User: The target is acyl carrier protein from a Planctomycetota bacterium.

Target sequence: MGIPTINQRVTAAIAEEFELDSAQITPDARLIEDLGLDSLDSVDLIAALEREFKVKCPEAEARNLRTVGEIFEFVAQLQPA

Starting antibody Fv, numbered sequentially along each chain: VH: QVQLVQSGAEVKKPGSSVKVSCKASGGLFSIFNISWVRQAPGQGLEWMGWIRVFDSETNYAQKFQGRVIITADESSNTAYMELNSLKSEDTAVYYCAKKSFYDPESDDYSPSGPLAIWGQGTMVTVSS VL: DIVLTQTPLSLPVSLGDQASISCRSSQSLLHSDGNTYLHWYLQKPGQSPKLLIYKVSNRASGVPDRFSGSGSGTDFTLKISRVEAEDLGVYFCSQTLRYYRATFGAGTKLELK

Modelled complex:
Amino acid sequence: MGIPTINQRVTAAIAEEFELDSAQITPDARLIEDLGLDSLDSVDLIAALEREFKVKCPEAEARNLRTVGEIFEFVAQLQPA
Amino acid sequence: QVQLVQSGAEVKKPGSSVKVSCKASGGLFSIFNISWVRQAPGQGLEWMGWIRVFDSETNYAQKFQGRVIITADESSNTAYMELNSLKSEDTAVYYCAKKSFYDPESDDYSPSGPLAIWGQGTMVTVSS
Amino acid sequence: DIVLTQTPLSLPVSLGDQASISCRSSQSLLHSDGNTYLHWYLQKPGQSPKLLIYKVSNRASGVPDRFSGSGSGTDFTLKISRVEAEDLGVYFCSQTLRYYRATFGAGTKLELK
Repeated sequence: MGIPTINQRVTAAIAEEFELDSAQITPDARLIEDLGLDSLDSVDLIAALEREFKVKCPEAEARNLRTVGEIFEFVAQLQPA
Repeated sequence: QVQLVQSGAEVKKPGSSVKVSCKASGGLFSIFNISWVRQAPGQGLEWMGWIRVFDSETNYAQKFQGRVIITADESSNTAYMELNSLKSEDTAVYYCAKKSFYDPESDDYSPSGPLAIWGQGTMVTVSS
Repeated sequence: DIVLTQTPLSLPVSLGDQASISCRSSQSLLHSDGNTYLHWYLQKPGQSPKLLIYKVSNRASGVPDRFSGSGSGTDFTLKISRVEAEDLGVYFCSQTLRYYRATFGAGTKLELK
């Protein structure tokens, strides 16, 4: 009912961690080119996702993510069935 | 757009093994969930198992446990299904299919979803 | 495992007819996340299956609006308002509720009388 979606939770985590406008954080948004995040920000991104979802993220695979939509799909697969 | 292209048809003898490949293009292969589904001639669809590529976690239908091995190679964007100890009843078309976690109607993601993208199928014939 | 029972197994029609296919699940397909993980596929002769309807009632991209899905819990229906020749083939229901396992109904063959 009032449970936030995966998209809403990821969007809020990214917006808070990197001080971005939530409106910028769309599935097509590219992390580097559109959101201005560099490769060093991947550590902070992983930590923010781990805090939000209480999961362990495989760091090597998380570094391959290039768009917000890829983050959504990655996190969806870490959720308990 | 994600596409799955499978290896060609095979003719095998009973007792041998077959390994079918499924090459992905488009998307990010490391975050794919790939299922294998087979269809004997004139029959329905039978789910065999899946692989989650990034950590190679697999889940097999009980019927195939011990005979099927599903793997993935991230360097070639290719998933594989190997079926051992072939019998004549293993004659079937073998499909790979990608699960979708995206719902375009709600523009949201969920922890499960349909098998949205299918390969063209690989006919495996087992005959003496 | 969750068993899906489709009826009928064969559905002879004339072009322009309405068609209705039933899928019954051995247990509820409603997940605690609020989604119902019941899907429909069409397999045309000589082709791989193609996603038609996902999560009960949502049409996949490119699927005409003459296809509609409905139902809840354990009972689901696929309807075709006006059958066209391109609609002939075998329809499968499928579920992906728990452990990301898929199971399929036995199929319903839509064919000309």

Expert: All structures and binding outcomes here are computed, not measured.

User: What does F to Y at position 54 of VH do?

Expert: Predicted binding is weaker. In CDR-H2, VH F54 rests against target P58, E61, F74, Q77 and L78, and tyrosine loses the Q77 contact. Its added hydroxyl may fit poorly in this largely nonpolar patch.

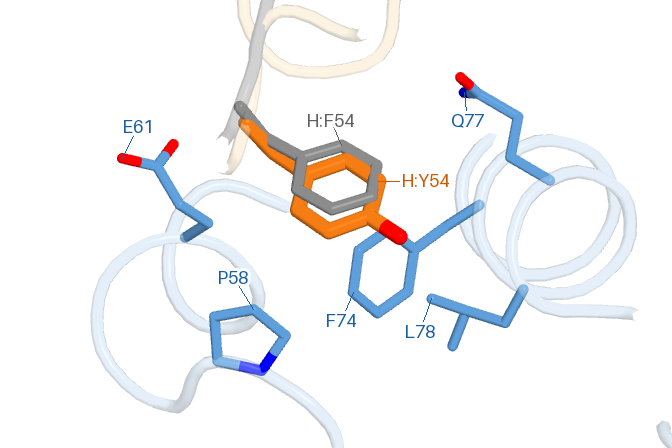
VH F to Y at position 54 beside target P58, E61, F74, Q77 and L78, with the old side chain gray, the new orange and the target blue. Only one of the repeated predictions is pictured each time, with dashes for its possible hydrogen bonds; some don't hold up in repeat predictions, and the text doesn't count them.

User: How about three VH mutations: L to I at position 28, Y to D at position 109 and P to E at position 111?

Expert: The combination is predicted to be strongly deleterious. In the parent, VH L28 in CDR-H1 meets target N64, L65 and E70. In CDR-H3, Y109 lies against target G69, F72 and E73, while P111 grazes the surface. The variant cannot be placed reliably. New acids near target E73 could be repelled, but no mutation can be singled out.

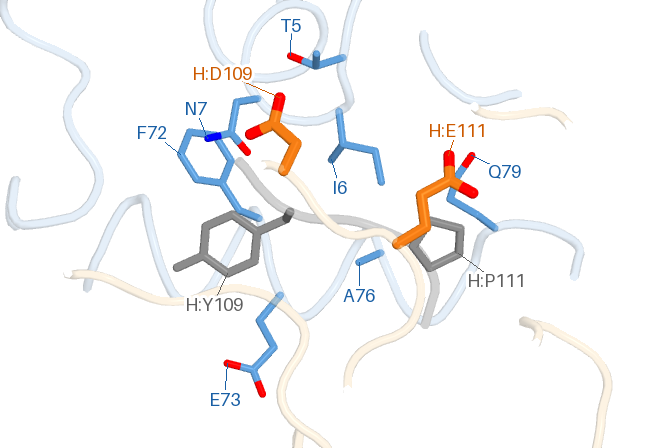
VH Y to D at position 109 and P to E at position 111, overlaid on the parent's pose near target N7, F72, E73 and A76.

User: And Y to F at position 100 of VL?

Expert: It is predicted to be neutral. This CDR-L3 tyrosine only brushes target A81, and phenylalanine makes no lasting contact, so the hydroxyl seems dispensable.

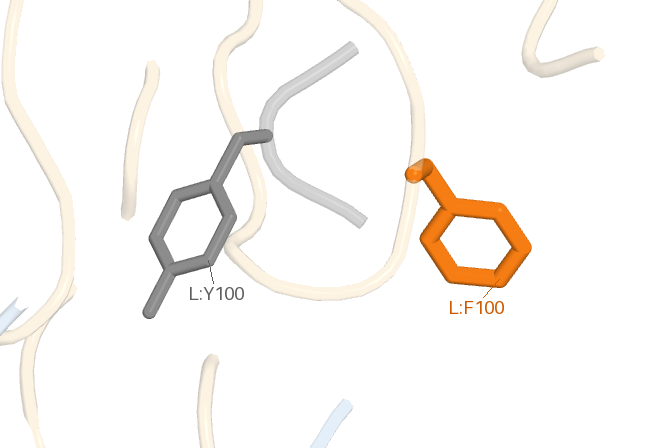
VL Y to F at position 100, with the parent overlaid on the new pose and no target residue close enough to draw.

User: What about G to Q at position 27 of VH?

Expert: Predicted binding is essentially unchanged. Neither residue engages the target steadily from this CDR-H1 position. VH Y109 loses touch with target G69, at no apparent cost.

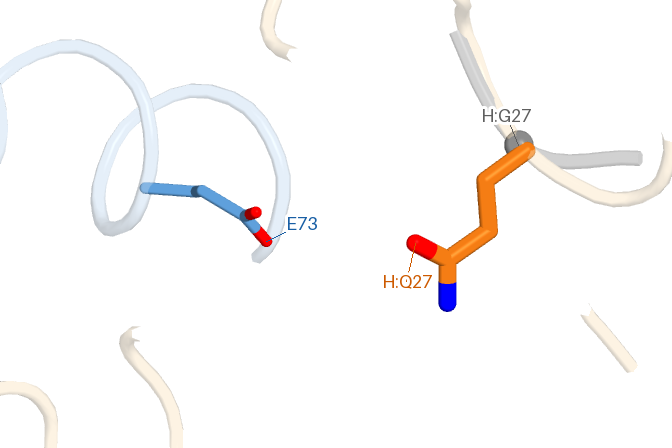
VH G to Q at position 27, with target E73.

User: The next round has F to Y at position 101 of VH.

Expert: It performs like the parent in silico. Either CDR-H3 ring lies against target A76, E73 and Q77, so this site appears to have room for a hydroxyl without rewarding it.

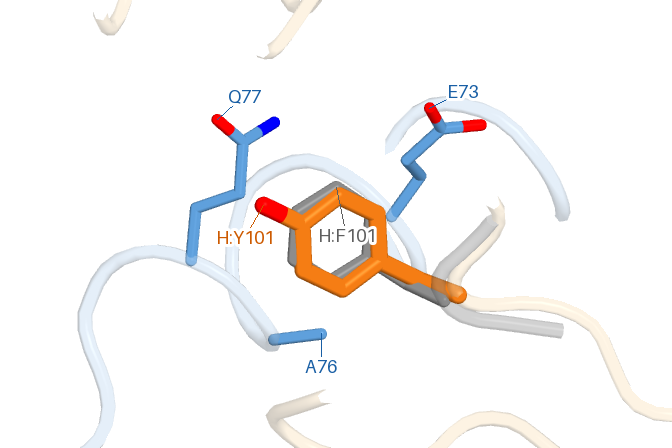
VH F to Y at position 101, with target E73, A76 and Q77.

User: What happens with G to Y at position 27 of VH?

Expert: That is expected to hurt badly. Tyrosine reaches target E70, which glycine does not, but VH F54 loses target Q77. Since glutamine is tolerated, the likely trouble is a bulky ring disturbing the fit.

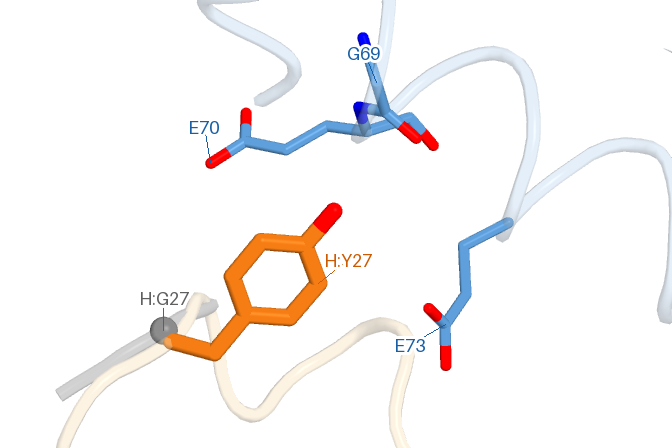
VH G to Y at position 27, with target G69, E70 and E73.

User: And G to S at position 27 of VH?

Expert: The predicted effect is neutral. Like glycine, serine has no persistent target contact. VH Y109 gives up its backbone hydrogen bond to target N7 and its contact with G69, apparently without penalty.

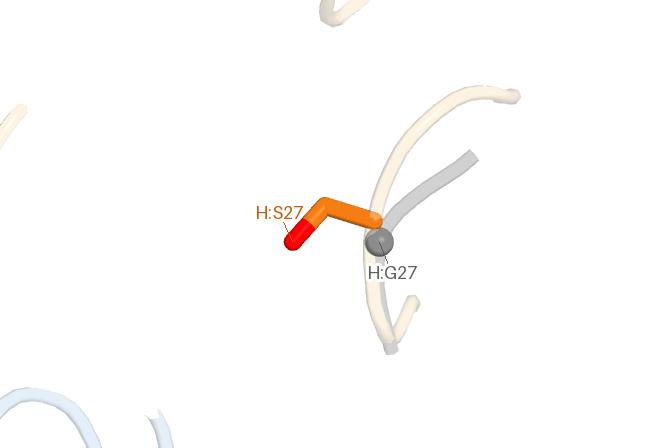
VH G to S at position 27, with no target residue near enough to show.

User: Take three VH mutations: F to L at position 32, F to M at position 54 and F to W at position 101.

Expert: Together they underperform in silico. VH L32 skims target Q77 as F32 does, and M54 and W101 keep their predecessors' partners. Elsewhere, VH D108 gains a hydrogen bond to the target N7 backbone and VH Y109 loses target G69. These contacts do not explain the decline.

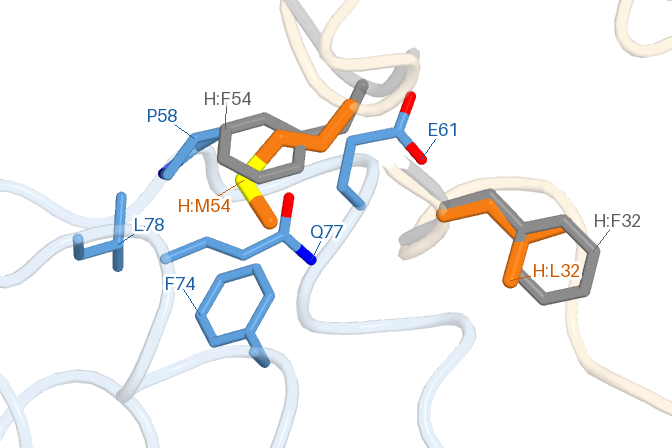
VH F to M at position 54 and F to L at position 32, with target P58, E61, F74, Q77 and L78.

User: What about S to K at position 30 and S to M at position 110 in VH, with Y to T at position 100 in VL?

Expert: Predicted binding weakens. VH K30 replaces serine's hydrogen bond to target E61 with a salt bridge, while VH M110 and VL T100 lose faint contacts. VH D108 shifts its hydrogen bonds from target T5 and N7 to the backbone of I6 and N7. The salt bridge does not deliver a net gain, though the culprit is unclear.

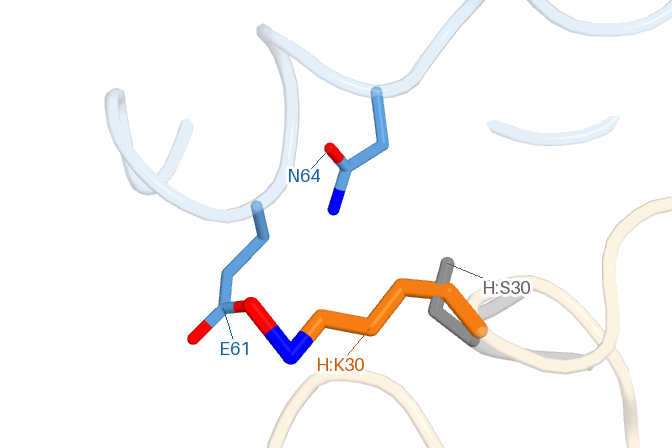
VH S to K at position 30, with target E61 and N64.

User: How does Y to R at position 109 of VH fare?

Expert: Predicted binding is much weaker. Tyrosine covers target G69, F72 and E73 and hydrogen-bonds to N7 through its backbone. Arginine gives this up and lies against target T5, while VH D107 and D108 lose hydrogen bonds to target N7 and T5, respectively. The aromatic ring probably helps seat the whole loop.

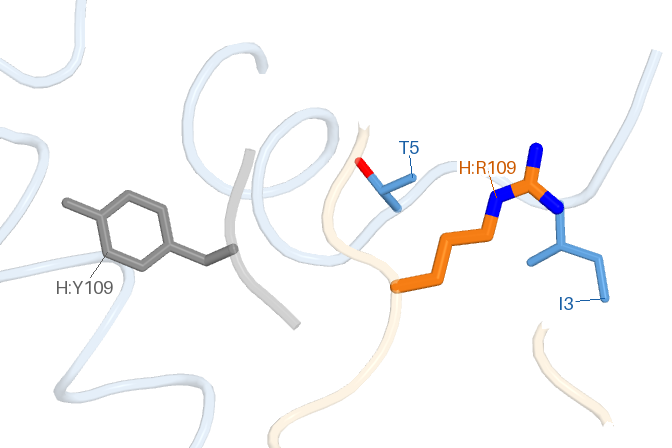
VH Y to R at position 109, with the parent overlaid on the new pose beside target I3 and T5.

User: Now consider, in VH, F to Y at position 54, Y to G at position 109 and P to A at position 111.

Expert: The set is expected to hurt. VH Y54 loses target F74 and Q77, G109 merely grazes target N7, and A111 drops proline's faint contacts. VH R52 also loses its hydrogen bond to the target Q77 backbone. Removing the ring at 109 plausibly contributes, but Y54 is already unfavorable alone.

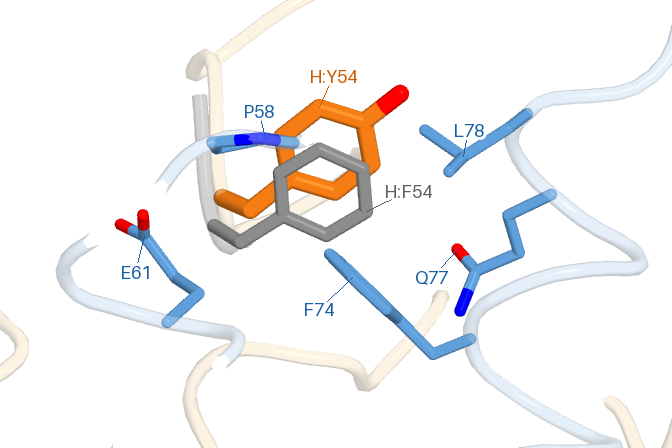
VH F to Y at position 54, with target P58, E61, F74, Q77 and L78.

User: What of F to R at position 32 in VH, plus R to E at position 98 and Y to W at position 100 in VL?

Expert: This variant underperforms by a wide margin in silico. VH R32 still only skims target Q77, VL position 98 stays out of contact, and VL W100 settles against target A81. However, VH L28, I31 and F54 lose target L65, E73 and Q77, respectively. The damage may be indirect, through altered loop shapes.

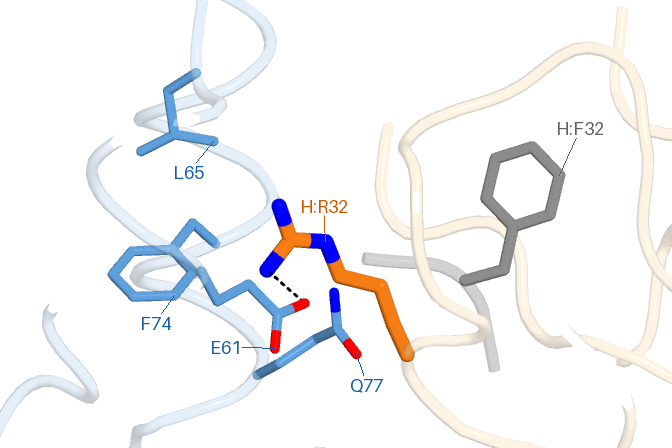
VH F to R at position 32, with target E61, L65, F74 and Q77.

User: And I to N at position 31 of VH?

Expert: Predicted binding is stronger, making this the new parent. In CDR-H1, isoleucine presses against target E70, E73 and F74. Asparagine keeps F74 and the backbone hydrogen bond to target Q77, and adds a hydrogen bond to the E70 backbone. A small amide probably suits these acidic surroundings better than a hydrocarbon.

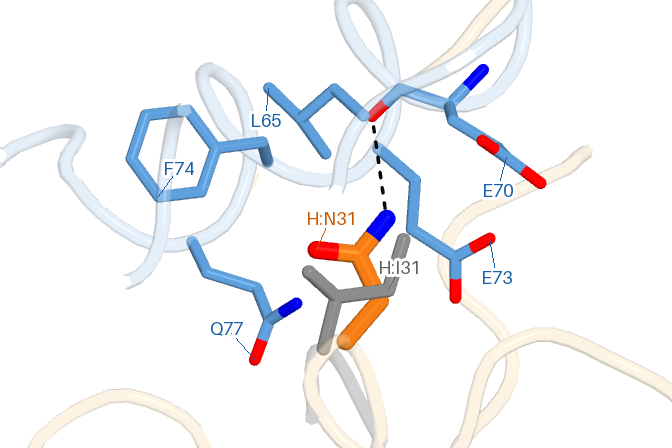
VH I to N at position 31, with target L65, E70, E73, F74 and Q77.

User: What follows from R to Y at position 52, K to R at position 98 and S to P at position 110, all in VH?

Expert: They are predicted to be highly deleterious. In the parent, VH R52 hydrogen-bonds to the target Q77 backbone, VH K98 forms a salt bridge with target E73, and VH S110 is peripheral. No dependable bound arrangement emerges for the variant. Lost polar contacts or a proline-strained CDR-H3 could be responsible.

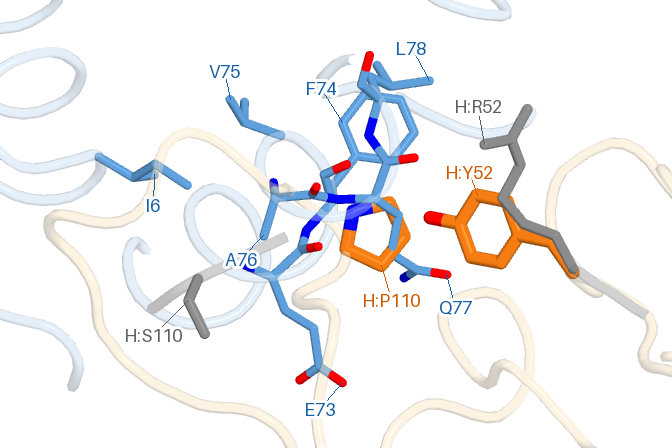
VH R to Y at position 52 and S to P at position 110, overlaid on the parent's pose near target I6, E73, A76 and Q77.

User: How about D to Q at position 108 of VH?

Expert: It outperforms the parent in silico and is carried forward. Aspartate in CDR-H3 hydrogen-bonds to target T5 and N7. Glutamine keeps the T5 bond and rests against both. VH Y109 regains target G69, lost in the N31 round, and VL Y100 meets target A81. Shedding a negative charge may help against this acidic protein.

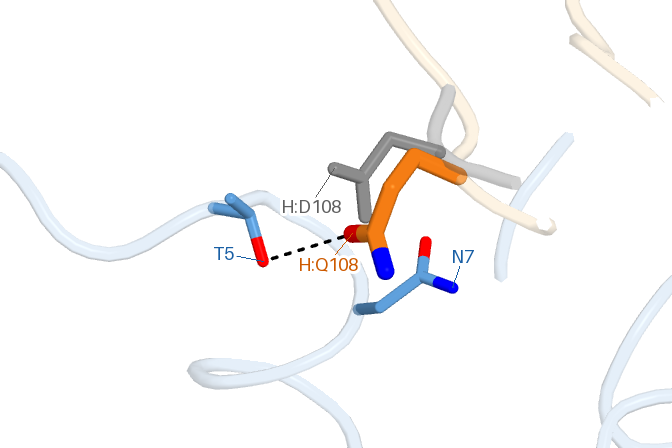
VH D to Q at position 108, with target T5 and N7.

User: And D to G at position 107 of VH?

Expert: Predicted binding holds steady, so the parent stays. The hydrogen bond to target N7 comes from the backbone, which glycine retains. Evidently, removing an acid does not help everywhere.

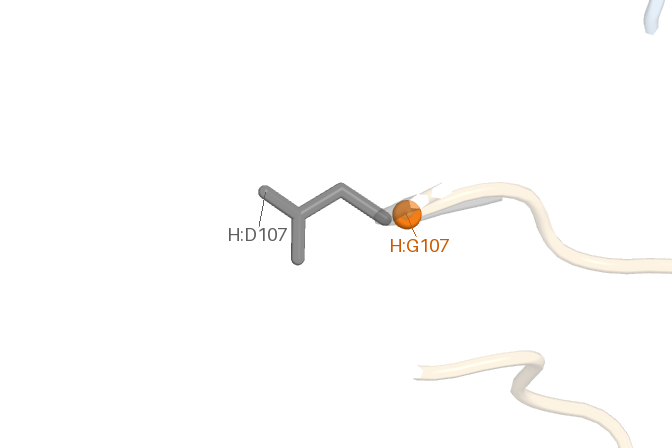
VH D to G at position 107, with no target residue within drawing range.

User: What about N to L at position 33 in VH, with Y to N at position 99 and Y to F at position 100 in VL?

Expert: The trio is predicted to be beneficial and becomes the parent. VH position 33 still just brushes target Q77. VL N99 eases away from target A81, and VL F100 moves from A81 to Q77. VH S30 gains a hydrogen bond to target N64, the VH N31 backbone gains one to target E61, and VH framework E74 no longer sits near that like-charged E61. The fit may improve indirectly, but credit cannot be divided: F100 alone is neutral in the starting design.

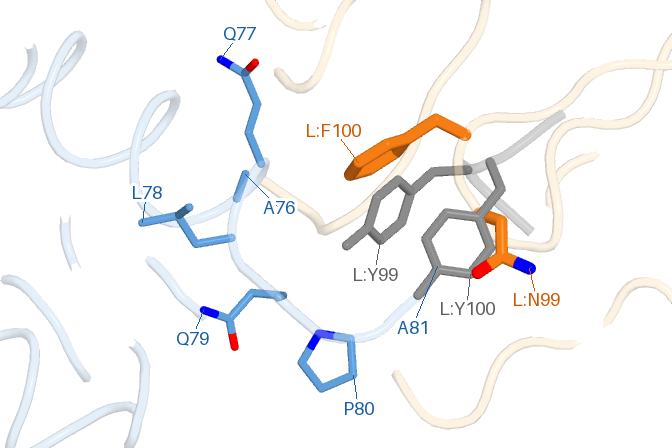
VL Y to F at position 100 and Y to N at position 99, with target A76 through A81.

User: What does S to F at position 110 of VH do?

Expert: It is expected neither to help nor to hurt, and is not kept. Like serine, phenylalanine only grazes target I6 and A76, so its bulk finds little to bury. VH E74 again approaches target E61, without evident cost.

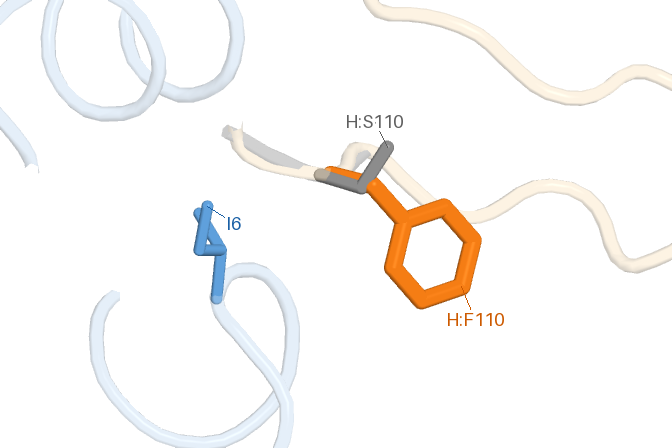
VH S to F at position 110, with target I6.

User: Which design is best overall, and what does this target want?

Expert: The best carries VH N31, L33 and Q108 with VL N99 and F100, and its predicted binding is much stronger than the starting design's.

Its sequence: VH: QVQLVQSGAEVKKPGSSVKVSCKASGGLFSNFLISWVRQAPGQGLEWMGWIRVFDSETNYAQKFQGRVIITADESSNTAYMELNSLKSEDTAVYYCAKKSFYDPESDQYSPSGPLAIWGQGTMVTVSS VL: DIVLTQTPLSLPVSLGDQASISCRSSQSLLHSDGNTYLHWYLQKPGQSPKLLIYKVSNRASGVPDRFSGSGSGTDFTLKISRVEAEDLGVYFCSQTLRNFRATFGAGTKLELK

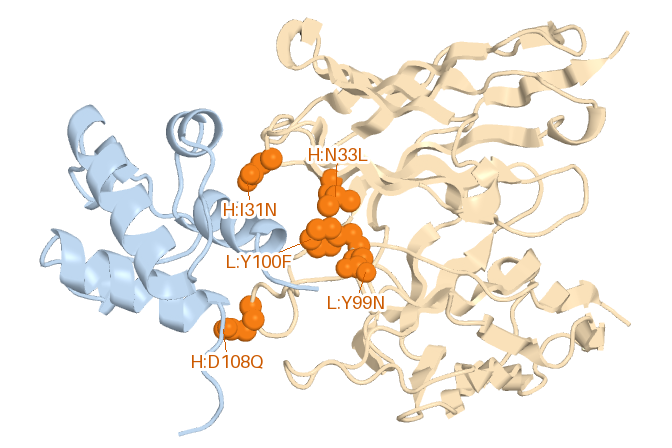
The whole final complex, with the target pale blue, the binder pale orange and side chains that differ from the start as orange spheres.

The predictions favor a VH-led grip on the target helix around E70 to L78, anchored by aromatic rings: VH F54 against target P58, F74 and L78, VH Y109 against target F72 and E73, and F or Y at VH 101 over target A76 and Q77. They also favor neutral amides, asparagine at VH 31 for the target E70 backbone and glutamine at VH 108 for target T5 and N7.

The best design retains VH L28 against target L65, VH S30 bonding to target E61 and N64, VH R52 at the target Q77 backbone and VH K98 paired with target E73, though no single mutation tests them. VH 107 and 110 look tolerant.

The predictions argue against tyrosine at VH 27 or 54 and against giving up the ring at VH 109. An extra contact is no guarantee, as several variants that gain one lose others and are predicted to bind more weakly.